Designing a nanobody against a YCII-related protein

The target is a YCII-related domain-containing protein from Emcibacteraceae.

Target sequence: MNRYEVAIYNEAVRQAYAEGKKHPNYDKAWGDLRYLEVEAESEEDALRIVEKHHPPRHGFIIGDIMLLKEFID

Starting nanobody, numbered sequentially rather than by an antibody scheme: QVQLVESGGGVVQAGGSLRLSCAASGSTFRIIVMAWYRQAPGNVRRLVAAILTILGSTNYEDSVRGRFTISRDNAENTVSLQMNSLKPEDTAIYYCNVLLRNPARRGADESWGQGTQVTVSS

In silico complex, binder last:
Amino acid sequence: MNRYEVAIYNEAVRQAYAEGKKHPNYDKAWGDLRYLEVEAESEEDALRIVEKHHPPRHGFIIGDIMLLKEFID
Amino acid sequence: QVQLVESGGGVVQAGGSLRLSCAASGSTFRIIVMAWYRQAPGNVRRLVAAILTILGSTNYEDSVRGRFTISRDNAENTVSLQMNSLKPEDTAIYYCNVLLRNPARRGADESWGQGTQVTVSS
Repeated sequence: MNRYEVAIYNEAVRQAYAEGKKHPNYDKAWGDLRYLEVEAESEEDALRIVEKHHPPRHGFIIGDIMLLKEFID
Repeated sequence: QVQLVESGGGVVQAGGSLRLSCAASGSTFRIIVMAWYRQAPGNVRRLVAAILTILGSTNYEDSVRGRFTISRDNAENTVSLQMNSLKPEDTAIYYCNVLLRNPARRGADESWGQGTQVTVSS
């Protein structure tokens, strides 16, 4: 089990706030890059977990992923 | 800090092609997304295409999918937009954009080019 950092943002939210509007489903903070920590067995698993909760069809873009630490809890 | 220099804009007839280029310089090692946006007269700036530098995947606005191709050059500090089958609706100022990973893990640093005009006439 590894710990990954996933950098993610929502382009639709970013676009809405650039237009002076609110996004109907996601708050303003999603328009800026967030760094999520995810425990997963591999990079592929980490991406799959993040995309399950933040689907690309809803505007989410994963910009980066980094292995932080290999840890056995 | 990243500086962006765009080139390749111009006037072309409908059905024609143009290739835009954007060269990044400065602290380019933190760039995670390179993108093209466009702003048509009377409209807001909107995403056209993005390429993810680490993951390599691309994202396109629906109206340009299949006609435009975003790519990175071998040097990896240049992003290009190949625009084929151009339509008058593609007329806009095109802006290069980069997002950089912030070492403090607080949002992203961002840089924009000055814009290059693309005009597609019928």

All structures and binding effects described here are computed predictions, not measurements.

The first mutant has serine in place of Phe29 in CDR1 and leucine in place of Ala108 in CDR3. Predicted binding is essentially unchanged. Position 29 has no steady contact with either side chain. Leu108 keeps alanine's backbone hydrogen bond to target Asp32 and its packing on Leu33, and also reaches Tyr9. Other contacts form, but the binder's Asn97 and Asn102 lose hydrogen bonds to target Arg14 and Tyr35, so gains and losses may cancel. The starting design remains the running best.

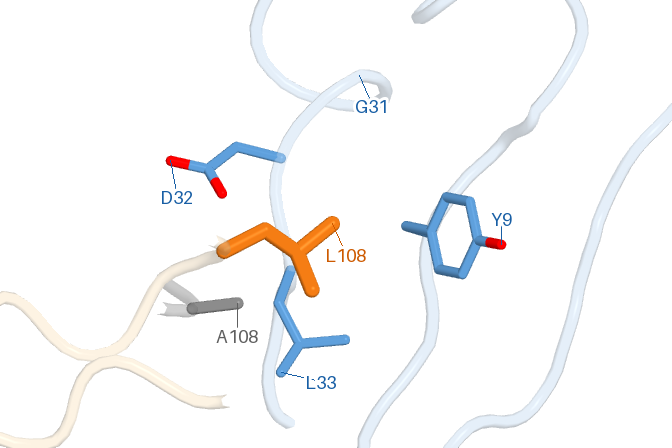
Leucine in place of Ala108 near target Tyr9, Asp32 and Leu33, with the old side chain gray, the new one orange and target residues blue. Only one of the repeated predictions is pictured each time, with dashes for its possible hydrogen bonds; the text follows the consensus of the predictions, so the two can differ.

Aspartate in place of Asn59 in CDR2, together with tyrosine in place of Ala108, is predicted to weaken binding. Asn59 only grazes target Ile61, while Ala108 lies against Asp32 and Leu33. The mutant has no reliable modelled pose, so contacts cannot show whether the new charge or the bulky ring is responsible. Neither change is kept.

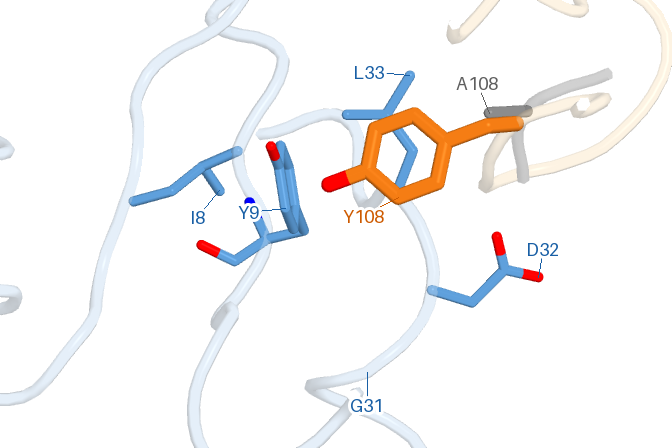
Tyrosine in place of Ala108, laid onto the earlier pose near target Tyr9, Asp32 and Leu33.

With valine in place of Ile32 and aspartate in place of Val33, both in CDR1, the nanobody is predicted to bind worse. Ile32 rests on target Leu33, Gly63 and Asp64, and Val33 lies at the edge of Tyr9 and Gly63. No dependable pose emerges. Shortening one side chain and charging its neighbour plausibly suits this largely nonpolar patch poorly, and both changes are dropped.

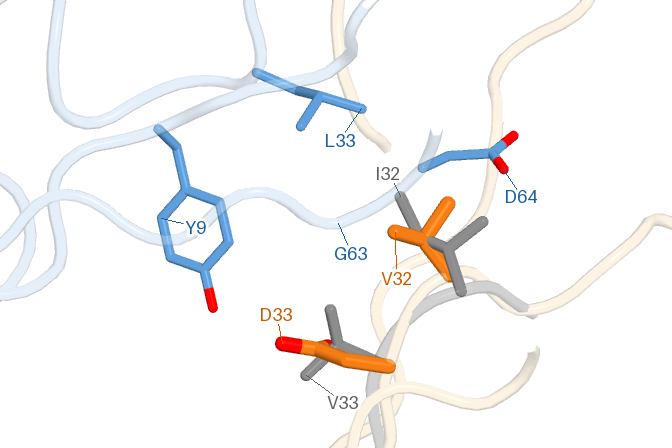
Valine in place of Ile32 and aspartate in place of Val33, overlaid on the earlier pose beside target Tyr9, Leu33, Gly63 and Asp64.

The next mutant carries valine in place of Leu52 in CDR2 and leucine in place of Arg106 in CDR3. Predicted binding is much stronger. Leu52 packs against target Ile61, whereas the shorter valine meets Ile62 and Gly63, perhaps seating CDR2 more closely on that strand. Position 106 gives up a marginal contact with target Tyr35, and the binder's Pro103 now packs on that ring. Neither change can be credited alone, and both enter the running best.

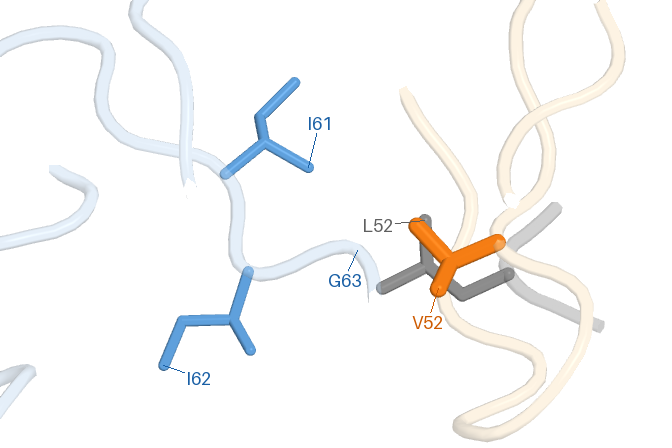
Valine in place of Leu52, with target Ile61, Ile62 and Gly63.

Arginine in place of Leu99 in CDR3 is expected to enhance affinity greatly. Leucine packs only on target Tyr9. Arginine preserves that contact, extends along Arg14 and hydrogen bonds to the backbone of Gly31. It brings a positive charge close to target Arg14, but the extra packing and the hydrogen bond appear to outweigh the repulsion. This mutant becomes the running best.

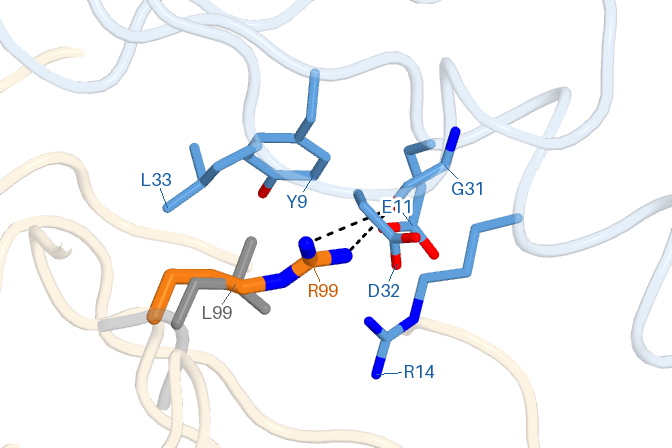
Arginine in place of Leu99, among target Tyr9, Arg14 and Gly31.

Valine in place of Leu55 in CDR2, combined with phenylalanine in place of Leu100 in CDR3, is predicted to weaken binding sharply. Position 55 trades target Ile62 for Leu47 on a helix, and position 100 loses its faint contacts with target Leu33 and Tyr35. The binder's Pro103 also leaves Tyr35. The pattern suggests a shifted binder, though either change could cause it, and the running best stands.

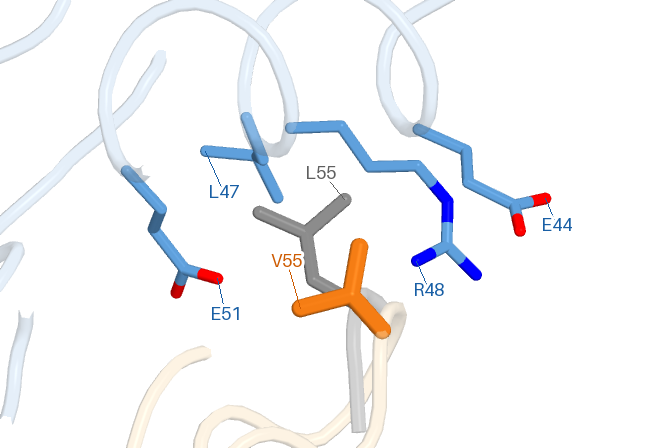
Valine in place of Leu55 near target Leu47 and Glu51, with the old binder laid onto the new pose.

Isoleucine in place of Asn102 and phenylalanine in place of Pro103 give a mutant that is predicted to bind worse. In the running best, these CDR3 neighbours hold target Tyr35, Asn102 through a backbone hydrogen bond and Pro103 through packing. Neither replacement makes a steady contact. Since a backbone bond disappears, the loop has probably changed shape. The pair is discarded.

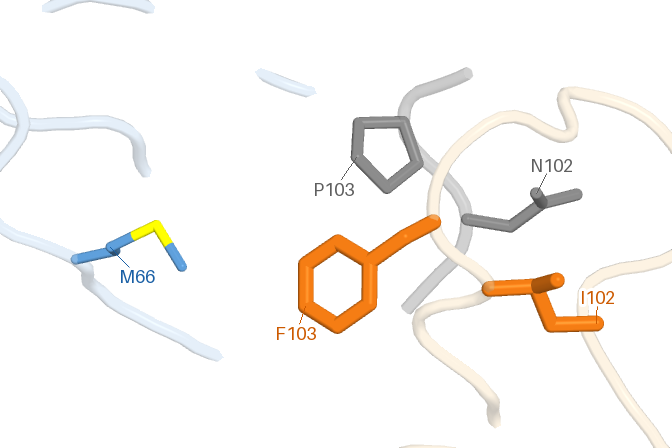
Isoleucine in place of Asn102 and phenylalanine in place of Pro103 near target Met66, with the old binder overlaid on the new pose.

Tyrosine in place of Val52 is expected to reduce affinity greatly. Valine sits against target Gly63, where the lack of a side chain allows a close approach. Tyrosine instead packs on Glu51 and hydrogen bonds to the backbone of Ile62, while the binder's Asn59 and Pro103 lose their hold on target Ile61 and Tyr35. The ring seems too large for the original fit, and its hydrogen bond does not compensate. Valine stays.

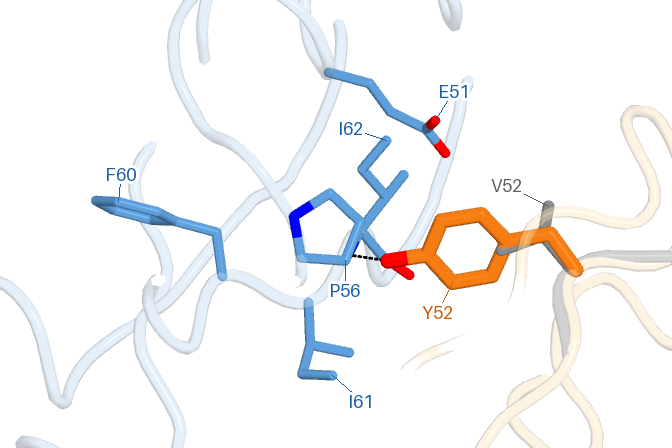
Tyrosine in place of Val52 near target Glu51, Ile61 and Ile62, with the old binder laid onto the new pose.

With isoleucine in place of Arg101 in CDR3, predicted binding is weaker. Arginine forms salt bridges with target Glu5 and Asp64, whereas isoleucine can only pack on Tyr35. The binder's Arg105 and Arg30 take over those acidic partners, which may soften the loss, but Asn102 and Pro103 let go of target Tyr35. Arg101 is retained.

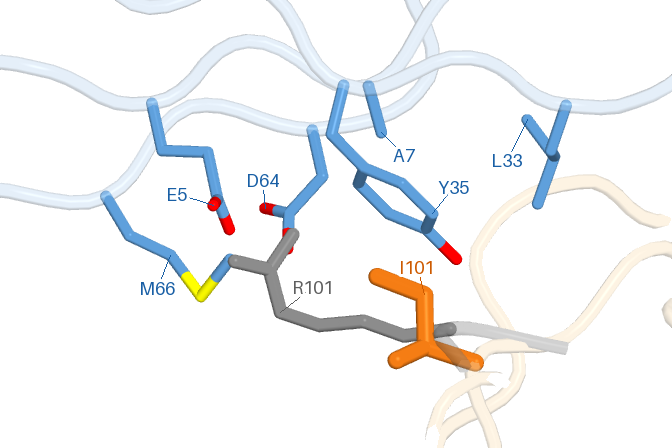
Isoleucine in place of Arg101, with target Glu5, Tyr35 and Asp64.

Glycine in place of Arg101 is predicted to weaken binding severely. The same salt bridges vanish, and glycine scarcely reaches target Tyr35. It offers neither arginine's charge nor isoleucine's packing, and it may loosen the loop, which would account for the larger penalty. The running best is unchanged.

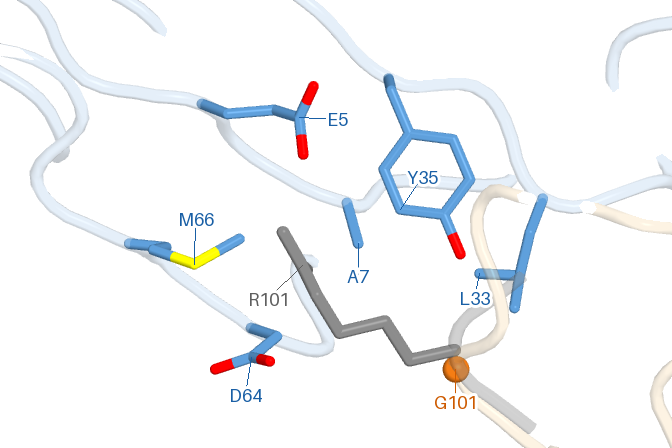
Glycine in place of Arg101, with target Glu5, Tyr35 and Asp64.

The mutant with isoleucine in place of Pro103 is predicted to bind much worse. Proline packs on target Tyr35, and no trustworthy pose is found without it here. Isoleucine is also nonpolar, so the missing property may be proline's ring, which restricts the backbone and could hold CDR3 in shape. Proline stays.

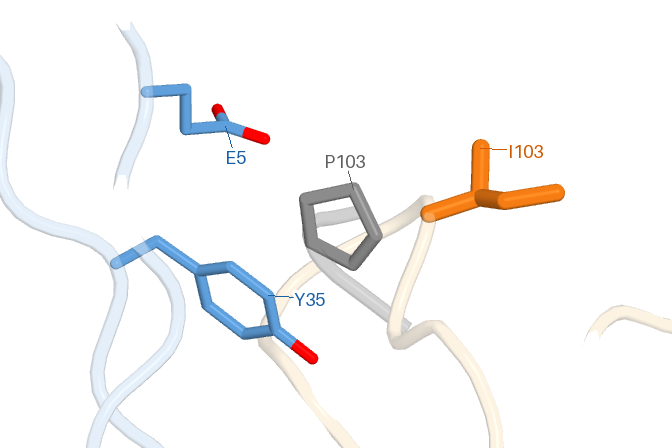
Isoleucine in place of Pro103, laid onto the earlier pose beside target Glu5 and Tyr35.

Leucine in place of Arg99, along with leucine in place of Ala108, is expected to reduce affinity substantially. Leu99 retains target Tyr9 but loses the packing on Arg14 and the hydrogen bond to Gly31. Leu108 touches target Asp32 and Leu33, where alanine by now has no steady contact, yet this evidently cannot offset the losses, which include the binder's Pro103 leaving Tyr35. Neither change is carried forward.

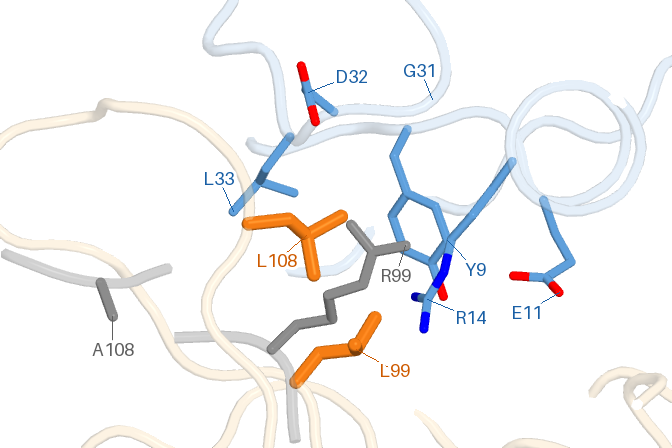
Leucine in place of both Arg99 and Ala108, near target Tyr9, Arg14, Gly31, Asp32 and Leu33.

When leucine in place of Arg99 is paired with glutamate in place of Asp109, predicted binding is far weaker. Glu109, like the aspartate, leaves a negative charge near target Asp32. Leu99 packs on target Tyr9, Arg14 and Leu33, but its side chain cannot hydrogen bond to Gly31. This suggests that packing alone does not replace arginine's polar tip, although the glutamate may share the blame. The running best stands.

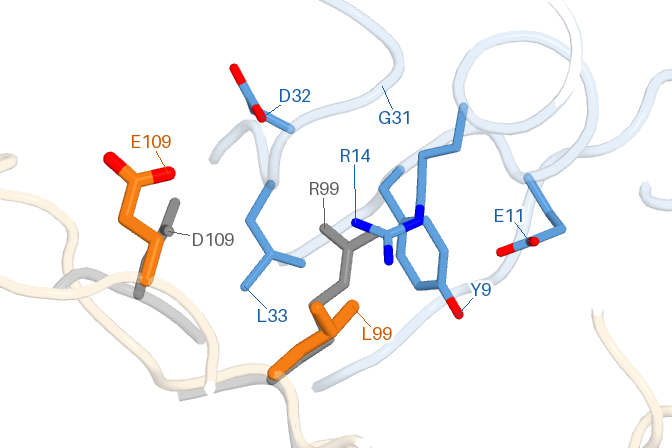
Leucine in place of Arg99 and glutamate in place of Asp109, near target Tyr9, Arg14, Gly31 and Asp32.

Asparagine in place of Ile54 in CDR2, together with leucine in place of Arg99, is predicted to weaken binding. Asn54 turns a glancing contact with target Asp64 into a hydrogen bond, while Leu99 again keeps only Tyr9. The new bond may recover part of what arginine provides, but it is not tested alone. Both changes are set aside.

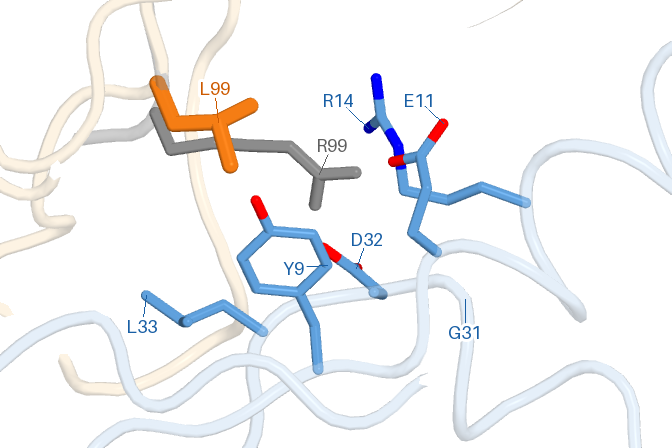
Leucine in place of Arg99, with target Tyr9, Arg14 and Gly31.

A mutant with aspartate in place of Asn59 and glycine in place of Arg99 is predicted to bind far worse. Asn59 packs on target Ile61 in the running best, and Arg99 spans Tyr9, Arg14 and Gly31. The modelled pose is too uncertain to interpret. Removing the arginine side chain is a likely cause, but Asp59 also appears in an earlier weakened mutant and may contribute. Neither is kept.

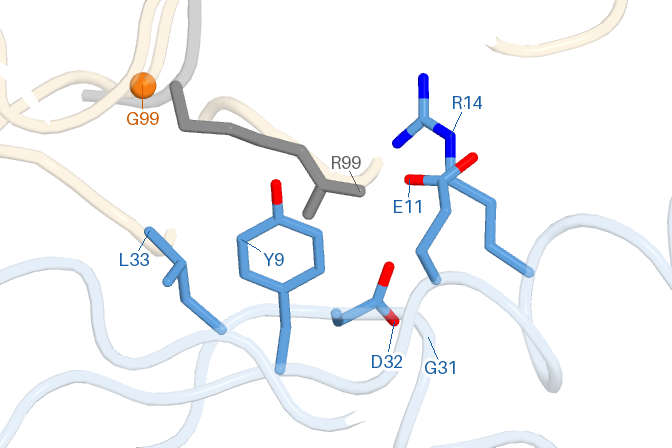
Glycine in place of Arg99, overlaid on the earlier pose near target Tyr9, Arg14 and Gly31.

Isoleucine in place of Val33 and tryptophan in place of Leu55 are expected to enhance affinity. The extra carbon of Ile33 firms up marginal contacts with target Tyr9 and Gly63. Leu55 packs only on target Ile62, whereas the broad indole also covers Leu47, Asp64 and Ile65. The binder's Arg30 and Ile54 engage target Asp64, and its Trp112 meets Arg14. Both changes plausibly bury more nonpolar surface, though their shares are unknown, and the pair joins the running best.

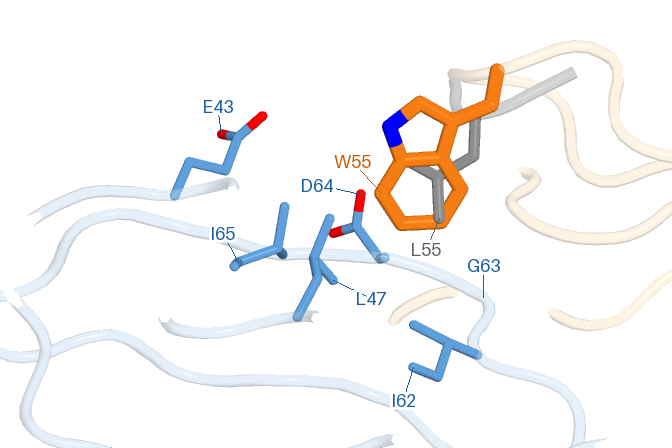
Tryptophan in place of Leu55, with target Leu47, Ile62, Asp64 and Ile65.

With methionine in place of Pro103, predicted binding is weaker. The flexible side chain packs on target Met66 instead of Tyr35. The binder's Arg105 picks up target Glu5 and Tyr35, but Arg99 slips from Arg14 and Leu33, and Trp112 also leaves Arg14. These distant losses fit the idea that proline organizes the whole loop, and it is retained.

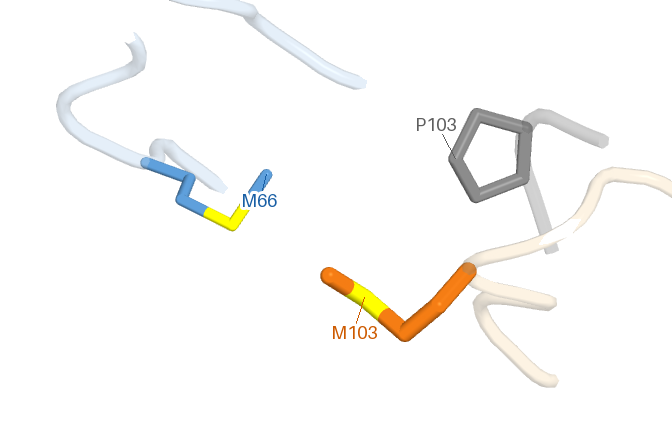
Methionine in place of Pro103 near target Met66, with the old binder laid onto the new pose.

Valine in place of Arg99 is expected to reduce affinity. Arginine packs on target Tyr9, Arg14 and Leu33 and hydrogen bonds to Gly31, whereas the short valine only brushes Leu33. The binder's Trp112 loses target Arg14 as well. Like leucine and glycine, valine lacks the combination of reach and a hydrogen-bonding tip. Arg99 stays.

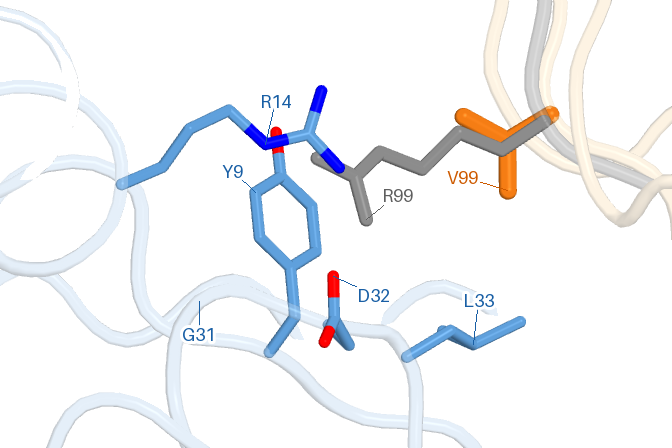
Valine in place of Arg99, with target Tyr9, Arg14, Gly31 and Leu33.

The best design overall therefore carries Ile33, Val52, Trp55, Arg99 and Leu106. It has a confidently modelled interface and is predicted to bind much better than the starting nanobody.

Final sequence: QVQLVESGGGVVQAGGSLRLSCAASGSTFRIIIMAWYRQAPGNVRRLVAAIVTIWGSTNYEDSVRGRFTISRDNAENTVSLQMNSLKPEDTAIYYCNVRLRNPARLGADESWGQGTQVTVSS

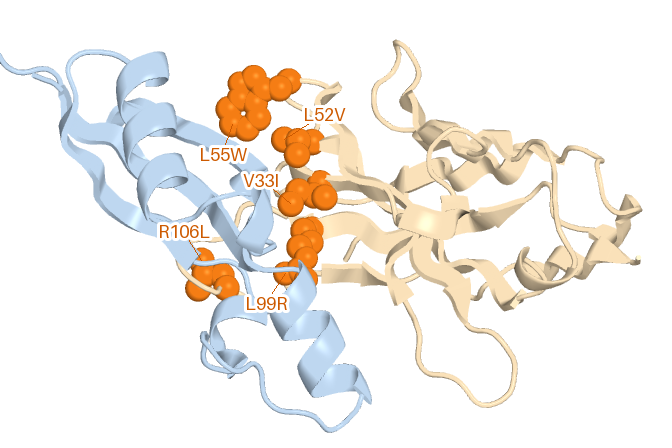
The whole final complex, with the target pale blue, the binder pale orange and the side chains that differ from the start as orange spheres.

Against this target, the predictions favor a CDR3 anchored by arginines. Arg99 lies along target Tyr9 and Arg14 and hydrogen bonds to the Gly31 backbone, while Arg101 pairs with the acidic Glu5 and Asp64. Beside them, the binder's Asn102 and rigid Pro103 hold target Tyr35.

Along the target strand from Ile61 to Ile65, the predictions favor nonpolar side chains sized to the available space. Compact valine suits binder position 52, opposite target Gly63, with isoleucines at 32 and 33 and room for tryptophan at 55, although support for these comes partly from paired changes. The binder's Tyr37, Val44, Arg46, Leu47, Glu110 and Trp112 contact the target helix bearing Glu11, Arg14, Gln15 and Glu19, but are never varied.

The predictions argue against short or nonpolar side chains at binder positions 99 and 101, replacing Pro103, and a bulky ring at 52. Aspartate at 33 or 59 is also suspect, though neither is tested alone.